# Reshaping a minibinder for a UpxY antiterminator

The surface this binder covered combined a helix, neighboring strands and several loops, with nonpolar and aromatic side chains alongside charged ones. It belonged to a UpxY family transcription antiterminator from Odoribacter splanchnicus. All structures and binding effects here were computed by a prediction model, and none was measured at the bench.

Target: MESVFSWYAVYTAARAEKKVKERLDQIGIENYLPLRTEYRVWSDRKKKVSVPLISGYIFVHIKEETFVPVLTTPGVVTFLKEKGKAVAIPAEQIERLRFVENQADEPLEISYEDIPAGTLVEVVRGKLGIFSKCP

Starting binder: MDRFVRALFDLLRGGGLSPAFWFIILRAIRNFLRERLRRSDSEEARYRTREFYREYRELEEEFRRRRQ

Here is the predicted structure of the unmutated complex.
Amino acid sequence: MESVFSWYAVYTAARAEKKVKERLDQIGIENYLPLRTEYRVWSDRKKKVSVPLISGYIFVHIKEETFVPVLTTPGVVTFLKEKGKAVAIPAEQIERLRFVENQADEPLEISYEDIPAGTLVEVVRGKLGIFSKCP
Amino acid sequence: MDRFVRALFDLLRGGGLSPAFWFIILRAIRNFLRERLRRSDSEEARYRTREFYREYRELEEEFRRRRQ
């Protein structure tokens, strides 16, 4: 019986998605964690953060013999299952999800809906330095 | 932003998703819309978010009917 690679969704502990990705990368397991860039306003600063597109899930491209190594990775809870079995996701659906991820990244811009009107004259303030670009 | 939400809906409407995978995408849409609505202070943005939320509820009901 031949073993083939398939994509599976892996449910992770809350806020552990990026840590799980790091751990899976370290042990050589191909994975995909779709991310979205968000901008947060903190005082007079705009902070760029990267958040999981699908909270609580990361996708792995593995064979069945790799299920146990994935399950024993810290932060992993279980595979997404249907009728008691891990759900194999067709590769084309992962590719469609990559397309969705590309639509999630906003260009850096000032949004009147997400940023107070008075902040556009400041570029960056933070521990790394203060940048003043106002004429 | 509207393009991203539309792409998520298109993923669901494109068919071929397993019920479990469909569900996690549906929940991702709900979570995104809830956070967008909570953070929005523009009437136009809230209106658009509510329109997407109605579309989400239609898909949630369709999912429930299939799973019945």

The 68-residue binder had three helices. The first lay against target V100 and Q103, the second crossed I54, Y57, F59 and L80, and the third reached E82. Each variant was built on the best design so far, the baseline, and compared with it.

## A20M

Binder A20, early in helix 2, rested on target L80. Methionine here was expected to hurt binding and was dropped. It also reached target E82 and V87, but the binder shifted and its I24 lost target F59, suggesting that the bulk displaced the helix.

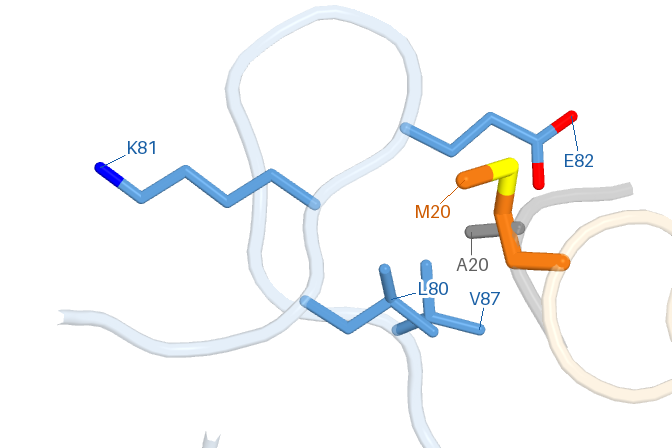
A20M beside target L80, E82 and V87, with the old side chain gray, the new one orange and target residues blue. These views use one predicted model apiece and draw its polar contacts as dashes; a bond that most other predictions lack is treated as absent in the text.

## A7M, F21M and E35Q

A7 in helix 1 touched target V100 and Q103. In helix 2, F21 met target F59, I89 and Q93, while E35 had no stable partner. The trio was expected to help and became the baseline.

M7 kept alanine's partners, and M21 traded target F59 for L97. Binder S18 gained hydrogen bonds to target Q93 and binder F23 met L80, though some contacts with target V100 and E82 disappeared. Flexible methionine may have let the binder settle, but no mutation could be credited alone.

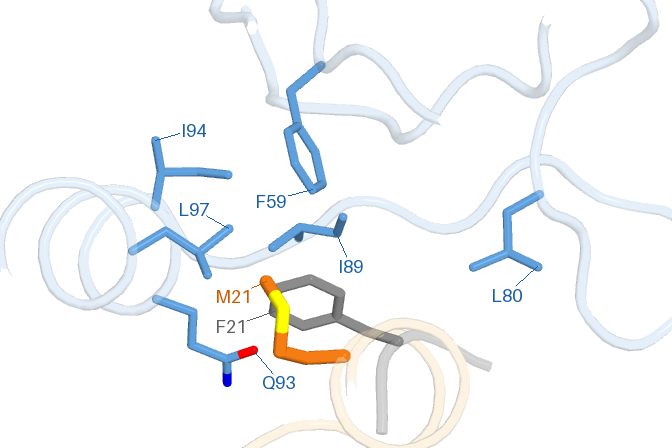
F21M among target F59, I89, Q93 and L97.

## L8I, R27V and R67A

Binder L8 grazed target V100, R27 brushed target Y11 and Y57, and R67 in helix 3 formed a salt bridge with target E82. These mutations were expected to hurt badly and were discarded. No reliable binding arrangement emerged, so the missing salt bridge was only one possible cause.

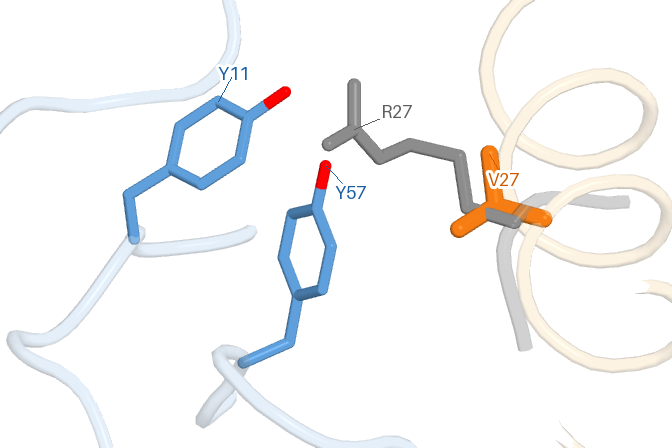
R27V near target Y11 and Y57, overlaid on the baseline pose.

## L17Q

L17, in the loop after helix 1, lay against target Q93 and R96. Glutamine was expected to hurt, so leucine stayed. The binder moved and Q17 retained only Q93, perhaps because an amide suited arginine's hydrocarbon stem less well.

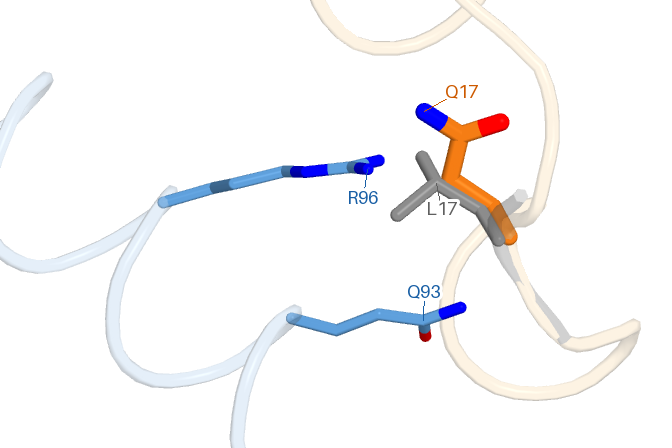
L17Q near target Q93 and R96, with the old binder overlaid on the new pose.

## L11A and R67K

L11 in helix 1 leaned on target R96 and made a backbone hydrogen bond to it, while R67 paired with target E82. The changes were expected to hurt and were not kept. A11 merely skimmed target V100, and K67 hardly reached E82. Both replacements may have been too short, even with the charge preserved.

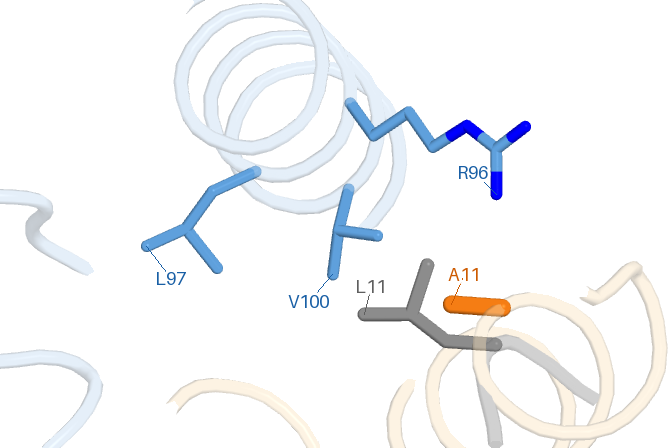
L11A beside target R96, L97 and V100.

## L11F and M21K

Binder L11 contacted target R96, and M21 nestled among target I89, Q93 and L97. Expected to hurt severely, this pair was set aside. The binder could not be placed with confidence. A lysine charge among nonpolar neighbors was a plausible cause, though the bulky phenylalanine could also have contributed.

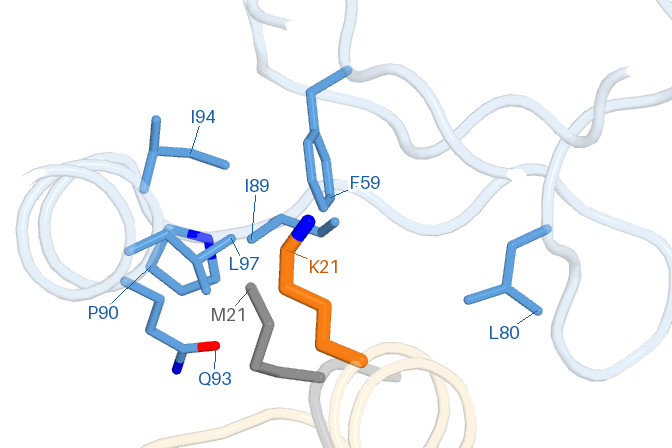
M21K among target I89, Q93 and L97, overlaid on the baseline pose.

## M7Y and M21N

Binder M7 covered target V100 and Q103, and M21 met target I89, Q93 and L97. Replacing both was expected to hurt greatly, and the methionines remained. The pose was uncertain, consistent with position 21 disliking polar groups, although tyrosine's effect was not isolated.

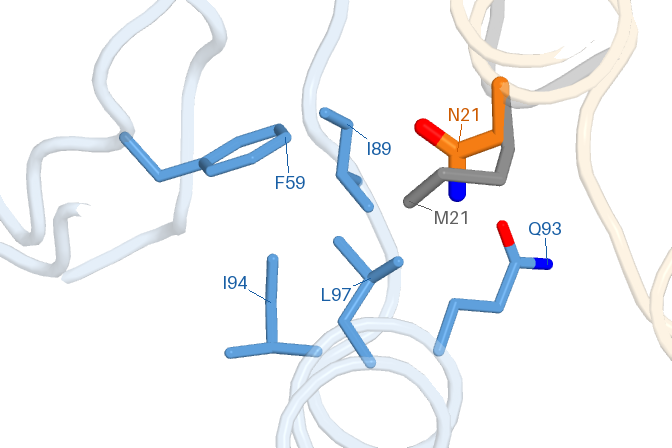
M21N near target I89, Q93 and L97, overlaid on the baseline pose.

## R3L, F4A and I24N

In helix 1, R3 hydrogen-bonded to target Q103 and touched L108, while F4 met target R36 and L53. I24 in helix 2 sat on target I54, Y57, F59 and L80. The combination was expected to hurt heavily and was dropped. No dependable pose remained, possibly because it removed hydrogen bonds and packing while putting an amide on a hydrophobic patch.

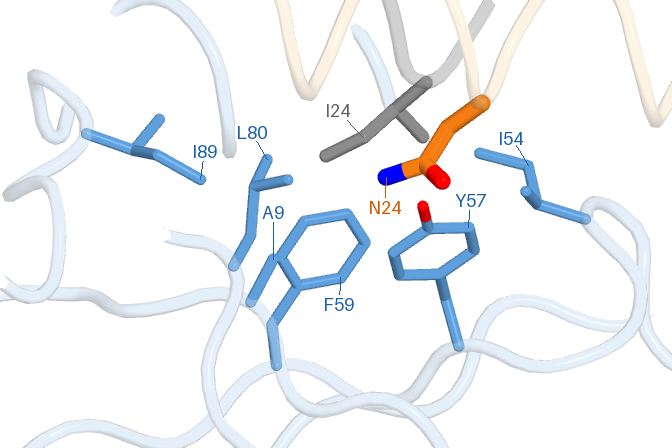
I24N against target I54, Y57, F59 and L80, overlaid on the baseline pose.

## F4L and R27K

Binder F4 lay against target R36 and L53, while R27 in helix 2 only brushed target Y11 and Y57. Together the mutations were expected to help, and both were carried forward. L4 kept L53, and K27 settled against Y57. Lysine's hydrocarbon chain may have suited that ring, though either change could have driven the gain.

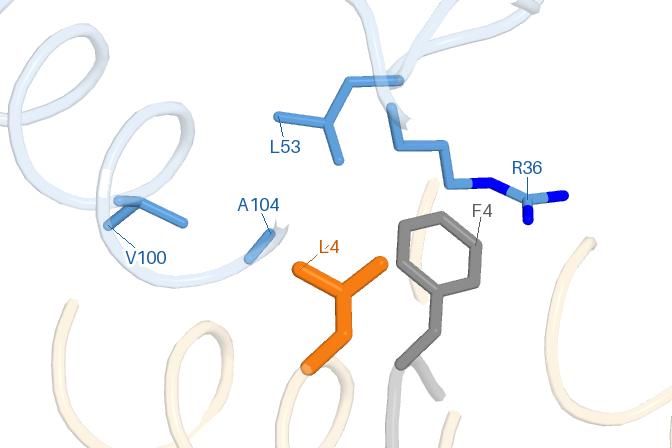
F4L beside target R36, L53, V100 and A104.

## R48A and R67A

In helix 3, R48 had no consistent target contact, while R67 bridged to target E82. The alanines were expected to hurt, leaving the baseline unchanged. Neither made a lasting contact, and the lost salt bridge seemed the likelier cause.

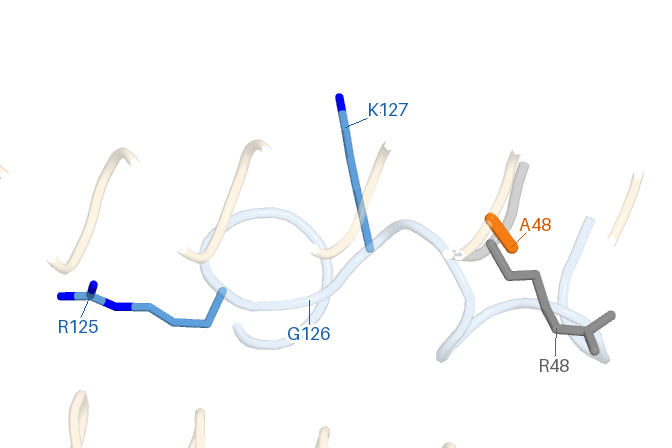
R48A with target R125, G126 and K127.

## I24L and F32L

Along helix 2, I24 now touched target I54, F59 and L80, and F32 met target R36 and L53. The leucines were expected to help and joined the baseline.

L24 added target Y57, while L32 kept only R36. Binder L4 and F23 gained target R36 and Y57, respectively, and binder Q35 hydrogen-bonded to target E38. Changing shape while staying nonpolar may have improved the whole helix's fit.

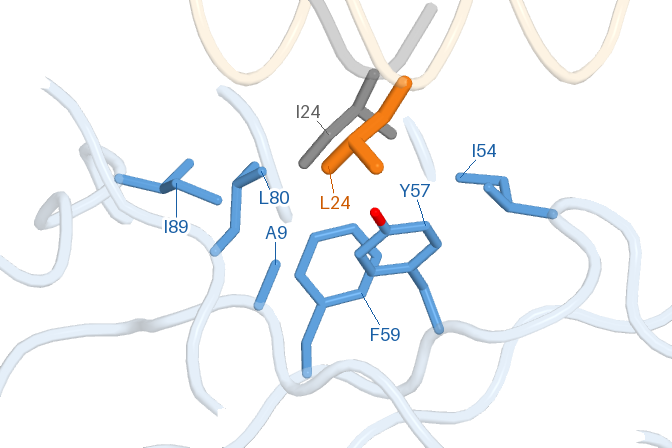
I24L among target I54, Y57, F59 and L80.

## L4V and A28R

Binder L4 contacted target R36, L53 and A104, while A28 in helix 2 tucked against target L53 and I54. This pair was expected to hurt sharply and was rejected.

V4 held only R36. R28 hydrogen-bonded to target S55 and the L53 backbone, but brought its positive charge near R36, and other helix 2 residues lost packing. Repulsion, crowding or valine's shorter reach may have outweighed new contacts at target R96 and V100.

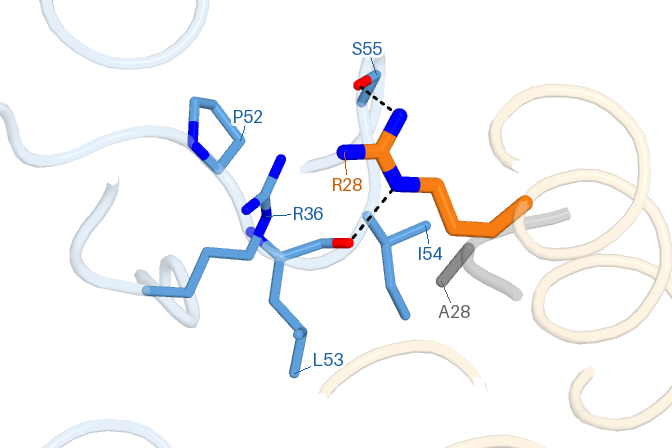
A28R beside target R36, L53, I54 and S55.

## Q35E

Q35 in helix 2 hydrogen-bonded to target R36 and E38. Glutamate was expected to make little difference, so glutamine stayed. E35 lost those bonds and sat against the similarly charged E38. The contacts did not explain why this was tolerated.

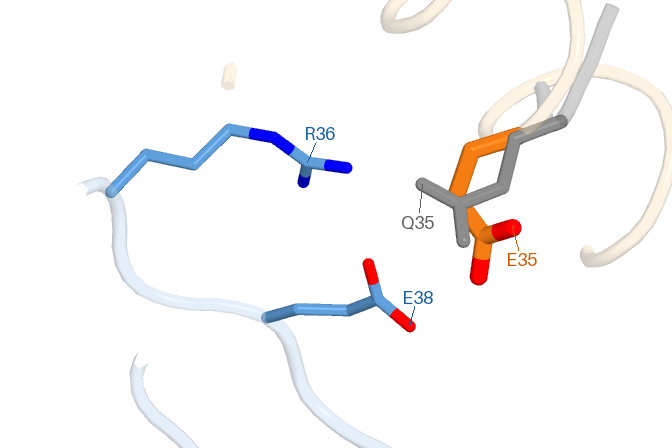
Q35E beside target R36 and E38.

## R3H, G15D and A28M

Binder R3 hydrogen-bonded to the backbone of target Q103, the loop's G15 bonded through its own backbone to target R96, and A28 touched target L53 and I54. The set was expected to hurt substantially and was discarded. H3 and D15 barely reached their partners, while M28 added target L97. Lost hydrogen bonds, reduced loop flexibility or bulk at position 28 could have been responsible.

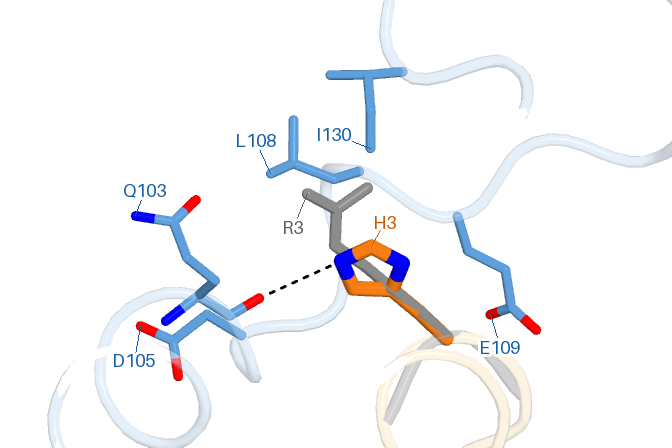
R3H near target Q103, D105 and L108, with the old binder overlaid on the new pose.

## G15L, A20H and R39H

Binder G15 bonded to target R96, and A20 now touched target V87. R39 in helix 2, despite nearby target R40, formed a salt bridge with E38 and a hydrogen bond to the Y39 backbone. The mutations were expected to hurt considerably, and none was kept. Without a trustworthy pose, crowding at 15 or 20 and lost charge at 39 remained guesses.

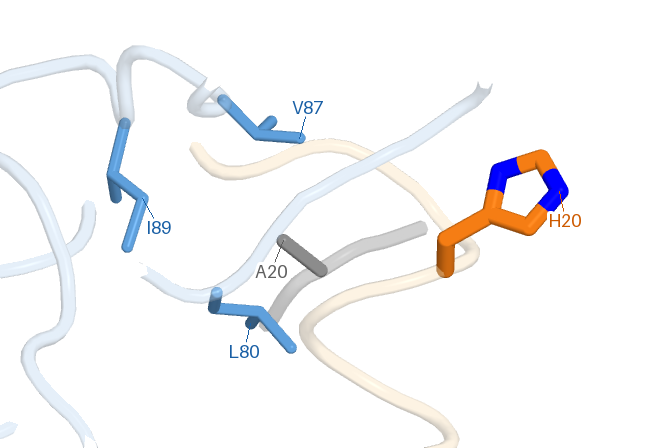
A20H near target L80, V87 and I89, overlaid on the baseline pose.

## P19L

P19, at the start of helix 2, scarcely touched target E82. Leucine was expected to help and was adopted. It too only grazed E82, so the contacts offered no explanation. Removing proline's ring may have relaxed the local backbone.

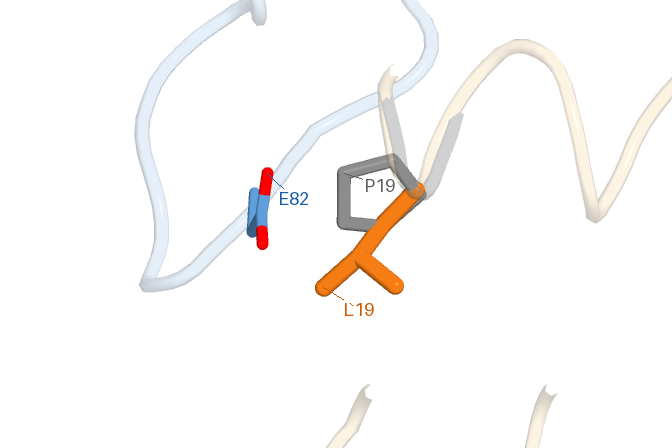
P19L beside target E82.

## The resulting design

The best design carried F4L, A7M, P19L, F21M, I24L, R27K, F32L and E35Q. Its interface was confidently modelled, and it was predicted to be far better than the starting binder.

Final binder: MDRLVRMLFDLLRGGGLSLAMWFLILKAIRNLLRQRLRRSDSEEARYRTREFYREYRELEEEFRRRRQ

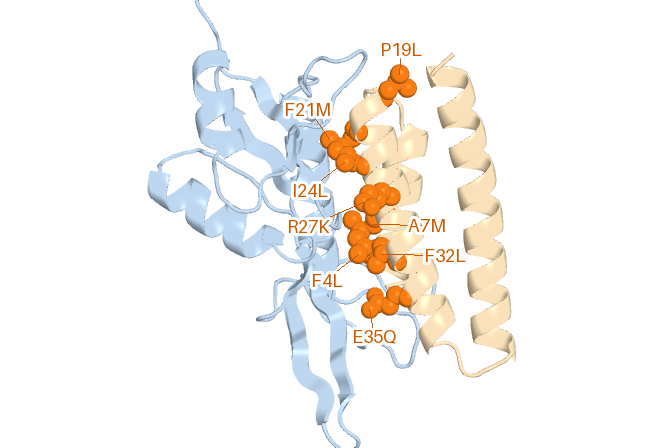
The final complex, with the target pale blue, the binder pale orange and side chains changed from the start as orange spheres.

## What this target wanted

The predictions favored a nonpolar center, with binder L24 on target I54, Y57, F59 and L80, and flexible M21 on target F59 and Q93. Binder F23 and K27 added packing on target Y57, and L32 on R36. In helix 1, the favored residues were L4 against target L53, M7 against V100 and L11 against R96.

Around that center, the favored designs kept polar links: binder R3 to target Q103, the glycine-containing loop to target Q93 and R96, and binder R39 to target E38. They also retained binder L17 and R67.

The predictions argued against enlarging the binder's alanines at 20 and 28, placing polar groups at 17, 21 or 24, shrinking 4 or 11 below leucine, or replacing R67. Apart from those at 17 and 20, these warnings rested on combined mutations and remained tentative.